Fitting a nanobody to a Bacillus coahuilensis protein

The surface covered by this nanobody was a largely hydrophobic patch, made of several loops and a stretch of helix, on a glycosyl transferase family 1 domain-containing protein from Bacillus coahuilensis. All structures were computed, and every verdict on binding is a prediction from the modelled interface, not a measurement.

Target sequence: MFSTTFLEGLYDNVTGYSGSLTFSTLALRASTCQSKSLYVYLQNDQDFLEAITKGAIAVVVNKKMNLPSFVPTLFPVFYVEDTVQFIRQFLAKLKEEDTTKWEKILEMIEKELTSPFPINTSFLVKLESYKKSIEK

Starting nanobody: EVQLVESGGGLVQAGGSLRLSCAASGSISEIVGAGWYRQAPGKQRVVVASIDDDGRTKYSNSVKGRFTISRDNAKNTVYLQMNSLKPEDTAVYYCWLFIPEDGFYWGQGTQVTVSS

Numbering runs sequentially along each chain, not by an antibody scheme. Initially, the binder's CDR3 laid Trp96 on target Pro72, Phe98 on Tyr17 and Leu21, Pro100 on Tyr17, and Phe104 on Ile57 and Phe75. Binder Val32 in CDR1 also met Tyr17, Lys58 in CDR2 met Thr73, and framework residues covered the target's helix, Phe70 and Pro72.

The first mutant, with tyrosine in place of binder Phe104, underperformed in silico. The phenylalanine had rested against target Ile57 and Phe75, whereas the mutant could not be placed reliably. Tyrosine adds only a hydroxyl, so the likely cost was crowding or burying a polar group among hydrophobic neighbours.

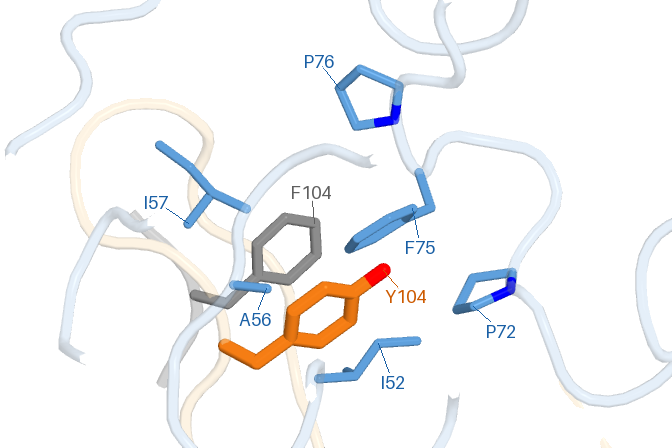
Tyrosine in place of Phe104 near target Ile57 and Phe75, with the old side chain gray, the new one orange and target residues blue. Dashes in these pictures mark polar contacts in a single prediction; some don't hold up in repeat predictions, and the text doesn't count them.

With glycine in place of binder Pro100, predicted binding was essentially unchanged, and proline stayed. Packing on target Tyr17 dwindled to a graze, while binder Val32 picked up target Leu74 and binder Lys58 stopped leaning on Thr73. The proline ring apparently contributed little.

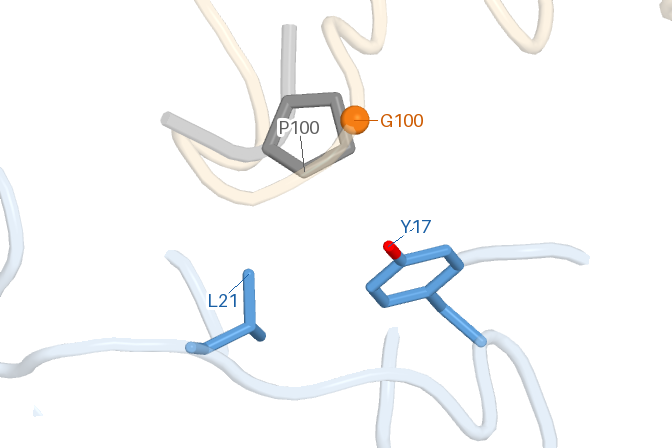
Glycine in place of Pro100, with target Tyr17 and Leu21.

A CDR3 mutant with aspartate in place of Glu101, isoleucine in place of Gly103 and leucine in place of Phe104 ranked worse. Glu101 and Gly103 had only brushed target Lys36 and Ile57, respectively, while Phe104 had been well seated. The new pose was uncertain, and no single substitution could be blamed.

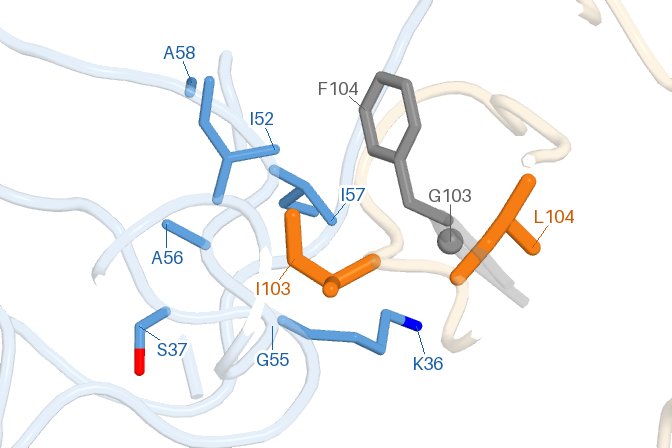
Leucine in place of Phe104 and isoleucine in place of Gly103, overlaid on the earlier pose near target Lys36, Ile52 and Ile57.

Asparagine in place of Arg56, in CDR2, left the ranking about level and was not kept. Neither side chain held a lasting contact with the target, and the loss of binder Lys58's packing on target Thr73 had no evident cost.

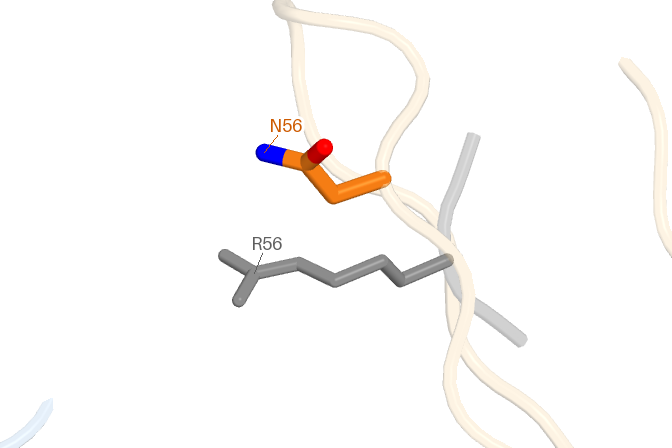
Asparagine in place of Arg56, with no target residue close enough to draw.

Leucine in place of binder Phe98 brought neither a predicted gain nor a loss, so phenylalanine remained. Leucine kept target Tyr17 and traded Leu21 for Leu74. Elsewhere, binder Asp102 gained a salt bridge to target Lys36, while binder Lys58 and Pro100 lost their packing. These changes may have cancelled out.

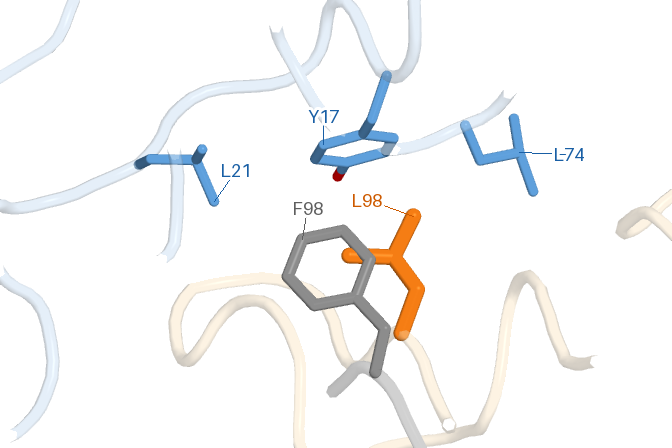
Leucine in place of Phe98, among target Tyr17, Leu21 and Leu74.

Asparagine in place of binder Val32 ranked about the same and was set aside. Valine had lain against target Tyr17, but the mutant's placement was too doubtful to explain why a polar amide was tolerated.

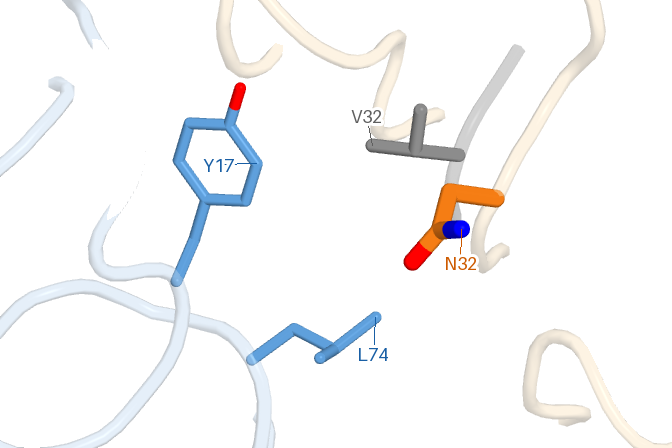
Asparagine in place of Val32, beside target Tyr17 and Leu74.

Valine in place of binder Gly103 reduced predicted binding. Glycine had scarcely reached target Ile57, and the mutant had no dependable pose. A branched side chain may not have fitted, or the loop may have needed glycine's backbone freedom.

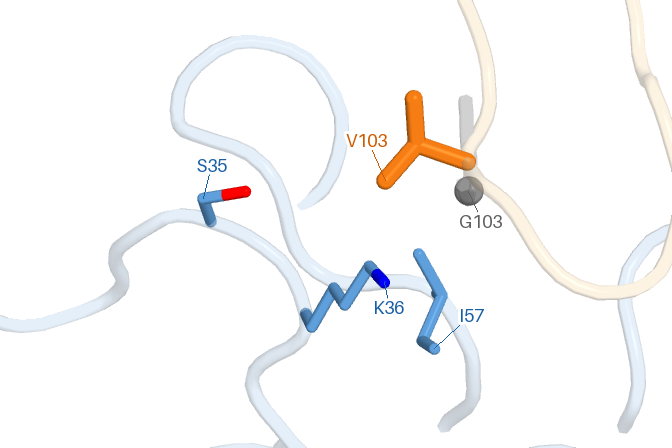
Valine in place of Gly103, near target Ser35, Lys36 and Ile57.

A nanobody with alanine in place of Val32, glutamine in place of Trp96 and tryptophan in place of Phe104 was expected to be a weaker binder. The original residues had covered target Tyr17, Pro72, Ile57 and Phe75, and the new contacts could not be assigned with confidence. Stripping a ring from Pro72 and overfilling the space by Phe75 were both plausible causes.

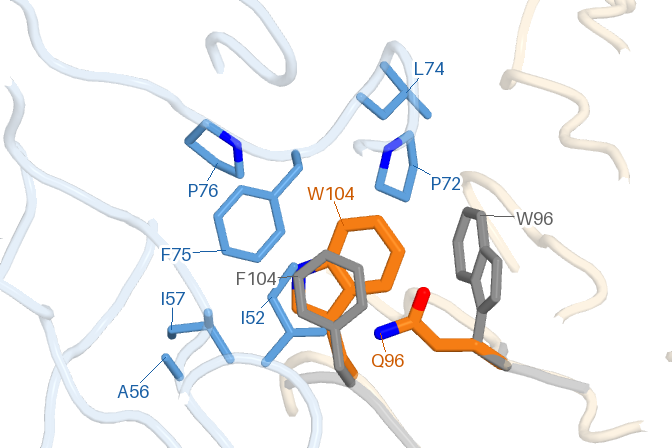
Tryptophan in place of Phe104 and glutamine in place of Trp96, near target Ile57, Pro72 and Phe75.

Tryptophan in place of binder Pro100 outperformed the start in silico and gave the best design so far. Like proline, it lay on target Tyr17, but its neighbours gained contacts: binder Phe98 reached target Pro76, Glu101 made a backbone hydrogen bond to Tyr17, and Asp102 formed a salt bridge with Lys36. Binder Lys58 lost its packing on Thr73. Since glycine had not helped, removing proline was probably not enough, and the large ring may have helped settle the loop.

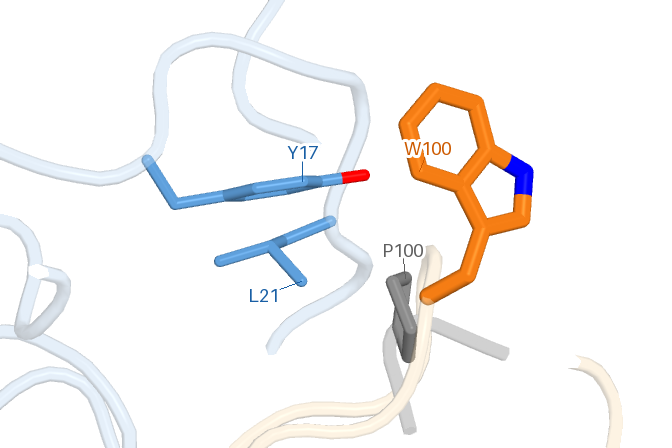
Tryptophan in place of Pro100, with target Tyr17 and Leu21.

On that background, glycine in place of Glu101 and methionine in place of Phe104 gave a predicted gain, and both were kept. Glycine preserved the backbone hydrogen bond to target Tyr17, which needs no side chain. Phenylalanine had by then been touching target Pro72, Leu74 and Phe75, and methionine kept only Phe75, but binder Trp106 regained its hydrogen bond to the backbone of target Ile52. Flexible methionine may have eased the fit, though neither substitution was tested alone.

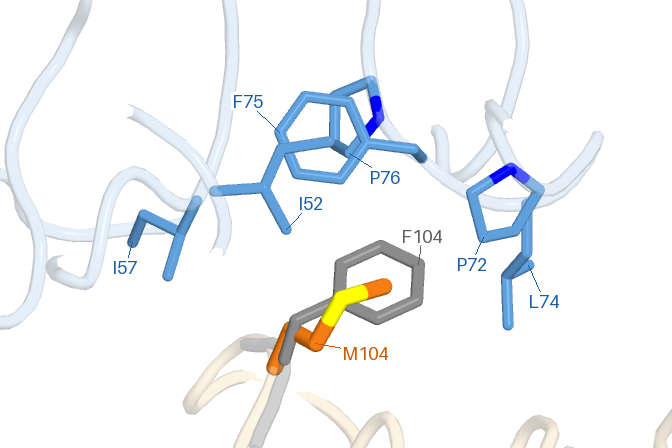
Methionine in place of Phe104, near target Ile52, Pro72, Leu74 and Phe75.

Predicted binding improved with asparagine in place of binder Arg56 and aspartate in place of Trp100, making this the best design so far. Position 56 still had no stable contact, while aspartate stayed against target Tyr17 and added a hydrogen bond to it. Because asparagine alone had been neutral earlier, aspartate was the likelier cause, and a carboxylate is a good partner for a tyrosine hydroxyl.

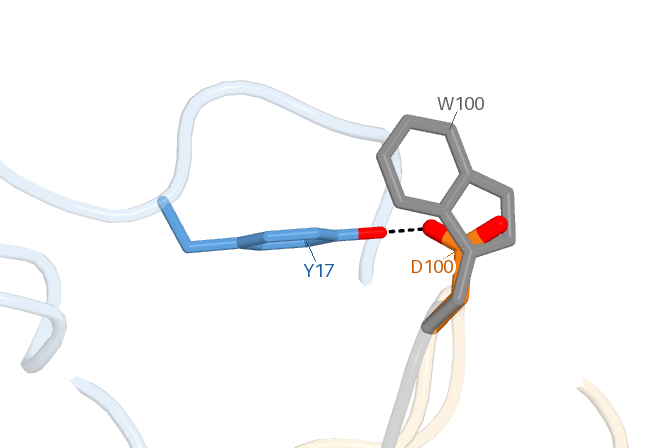
Aspartate in place of Trp100, beside target Tyr17.

Leucine in place of binder Asp100 ranked worse. It still rested on target Tyr17 but could not supply the hydrogen bond, suggesting that the polar interaction was worth more than hydrophobic contact alone.

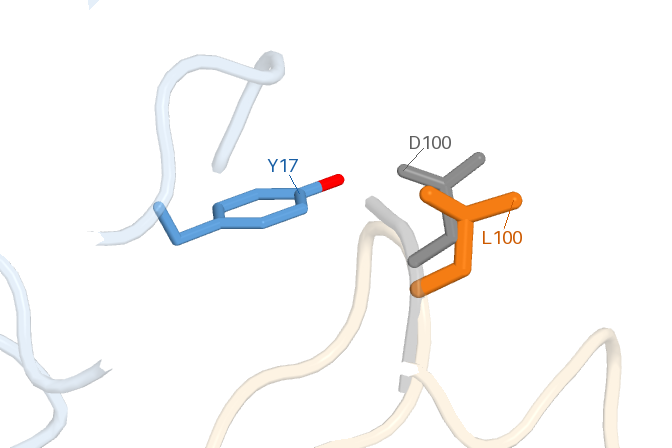
Leucine in place of Asp100, beside target Tyr17.

Serine in place of binder Asp100, together with phenylalanine in place of Met104, produced a predicted loss. Serine hydrogen-bonded to target Tyr17 without packing against it, and phenylalanine held target Phe75 but dropped the Pro72 contact that methionine made in the best design so far. Either loss could have mattered.

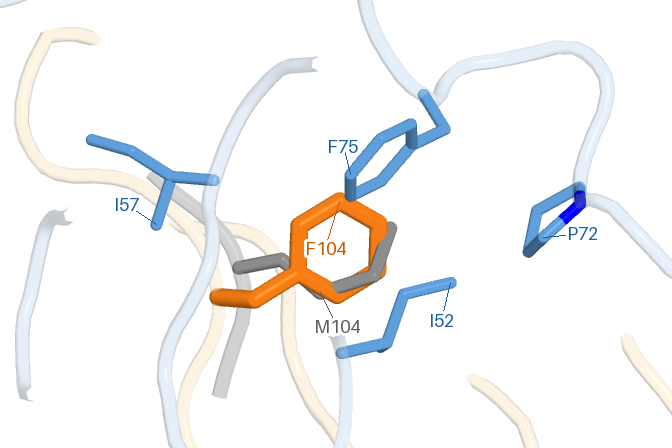
Phenylalanine in place of Met104, near target Pro72 and Phe75.

The mutant with glycine in place of Ala34 in CDR1, threonine in place of Lys58 and tryptophan in place of Phe98 was expected to be a stronger binder, and all three were carried forward. Positions 34 and 58 had no persistent target contact before or after. Tryptophan retained target Tyr17, Leu21, Leu74 and Pro76 and added Ile57 and Phe75. Its broader ring probably filled the space between these loops better, although indirect help from the other substitutions could not be excluded.

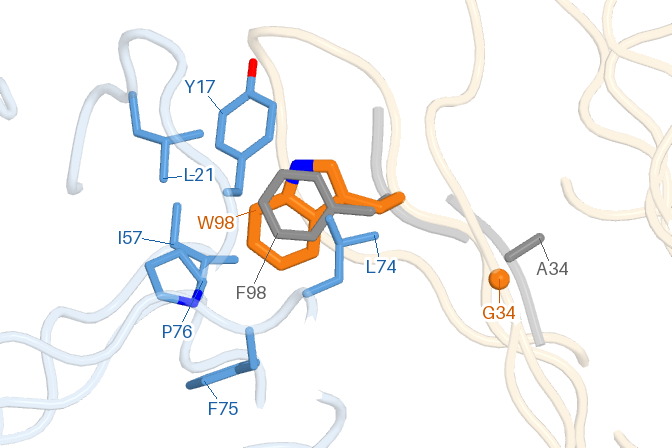
Tryptophan in place of Phe98 and glycine in place of Ala34, with target Tyr17, Leu21, Ile57 and Phe75.

Leucine in place of both Gly103 and Met104 in the binder underperformed by a wide margin in silico. Glycine had skimmed target Leu21 and Ile57, and methionine had sat against Ile52 and Phe75. No trustworthy pose emerged, but the result was consistent with position 103 having little tolerance for bulk.

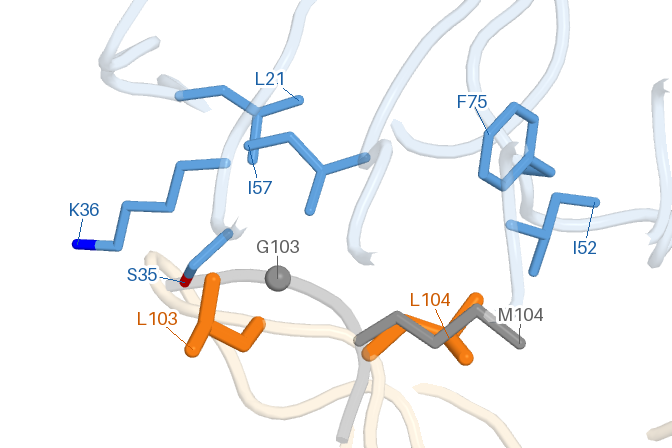
Leucine in place of Gly103 and Met104, near target Leu21, Ile52, Ile57 and Phe75.

With asparagine in place of Gly33 in CDR1, lysine in place of Asp52 in CDR2 and phenylalanine in place of Tyr105 in CDR3, predicted binding was sharply reduced. Asparagine pressed on target Leu74, which glycine had only grazed, while positions 52 and 105 lost faint contacts with target Thr73 and Lys36. These small changes did not explain so large a drop.

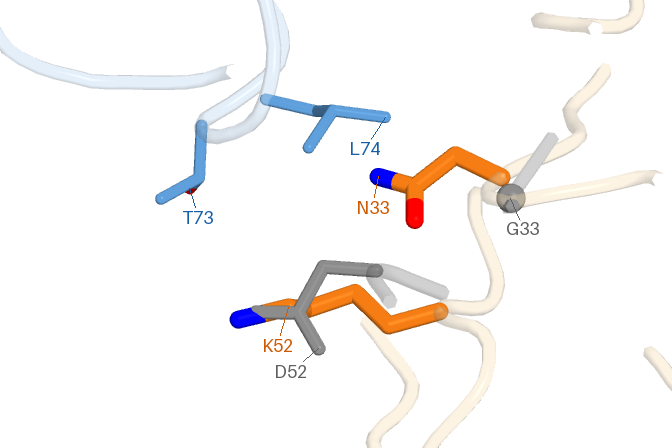
Asparagine in place of Gly33 and lysine in place of Asp52, near target Thr73 and Leu74.

The best design overall carried Gly34, Asn56, Thr58, Trp98, Asp100, Gly101 and Met104. It ranked far better than the start, and its interface was modelled with confidence.

Final nanobody: EVQLVESGGGLVQAGGSLRLSCAASGSISEIVGGGWYRQAPGKQRVVVASIDDDGNTTYSNSVKGRFTISRDNAKNTVYLQMNSLKPEDTAVYYCWLWIDGDGMYWGQGTQVTVSS

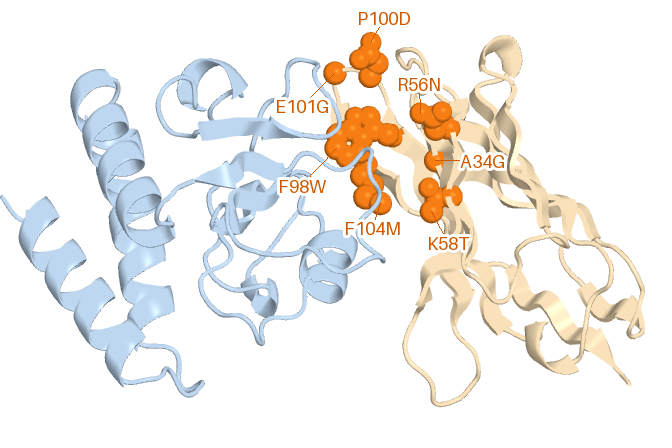
The final complex, with the target pale blue, the binder pale orange and side chains that differ from the start as orange spheres.

For this target, the predictions favored a CDR3 that combined hydrophobic packing with a few polar contacts. Binder Trp96 covered target Pro72 and Leu74, a large aromatic at 98 spanned the loops, and methionine at 104 met Ile52 and Phe75. Aspartate at 100 both packed against and hydrogen-bonded to target Tyr17, backed by the main chain of Gly101, while Asp102 paired with target Lys36. Around these, binder Val32 touched Tyr17 and Leu74, and the unvaried framework residues Tyr37, Arg45, Val47 and Trp106 covered the target's helix and Phe70. The predictions argued against bulky replacements for Gly103, tyrosine at 104, and giving up the hydrogen bond at 100. Leucine and tryptophan at 104 also looked unfavorable, though they were tried only alongside other substitutions.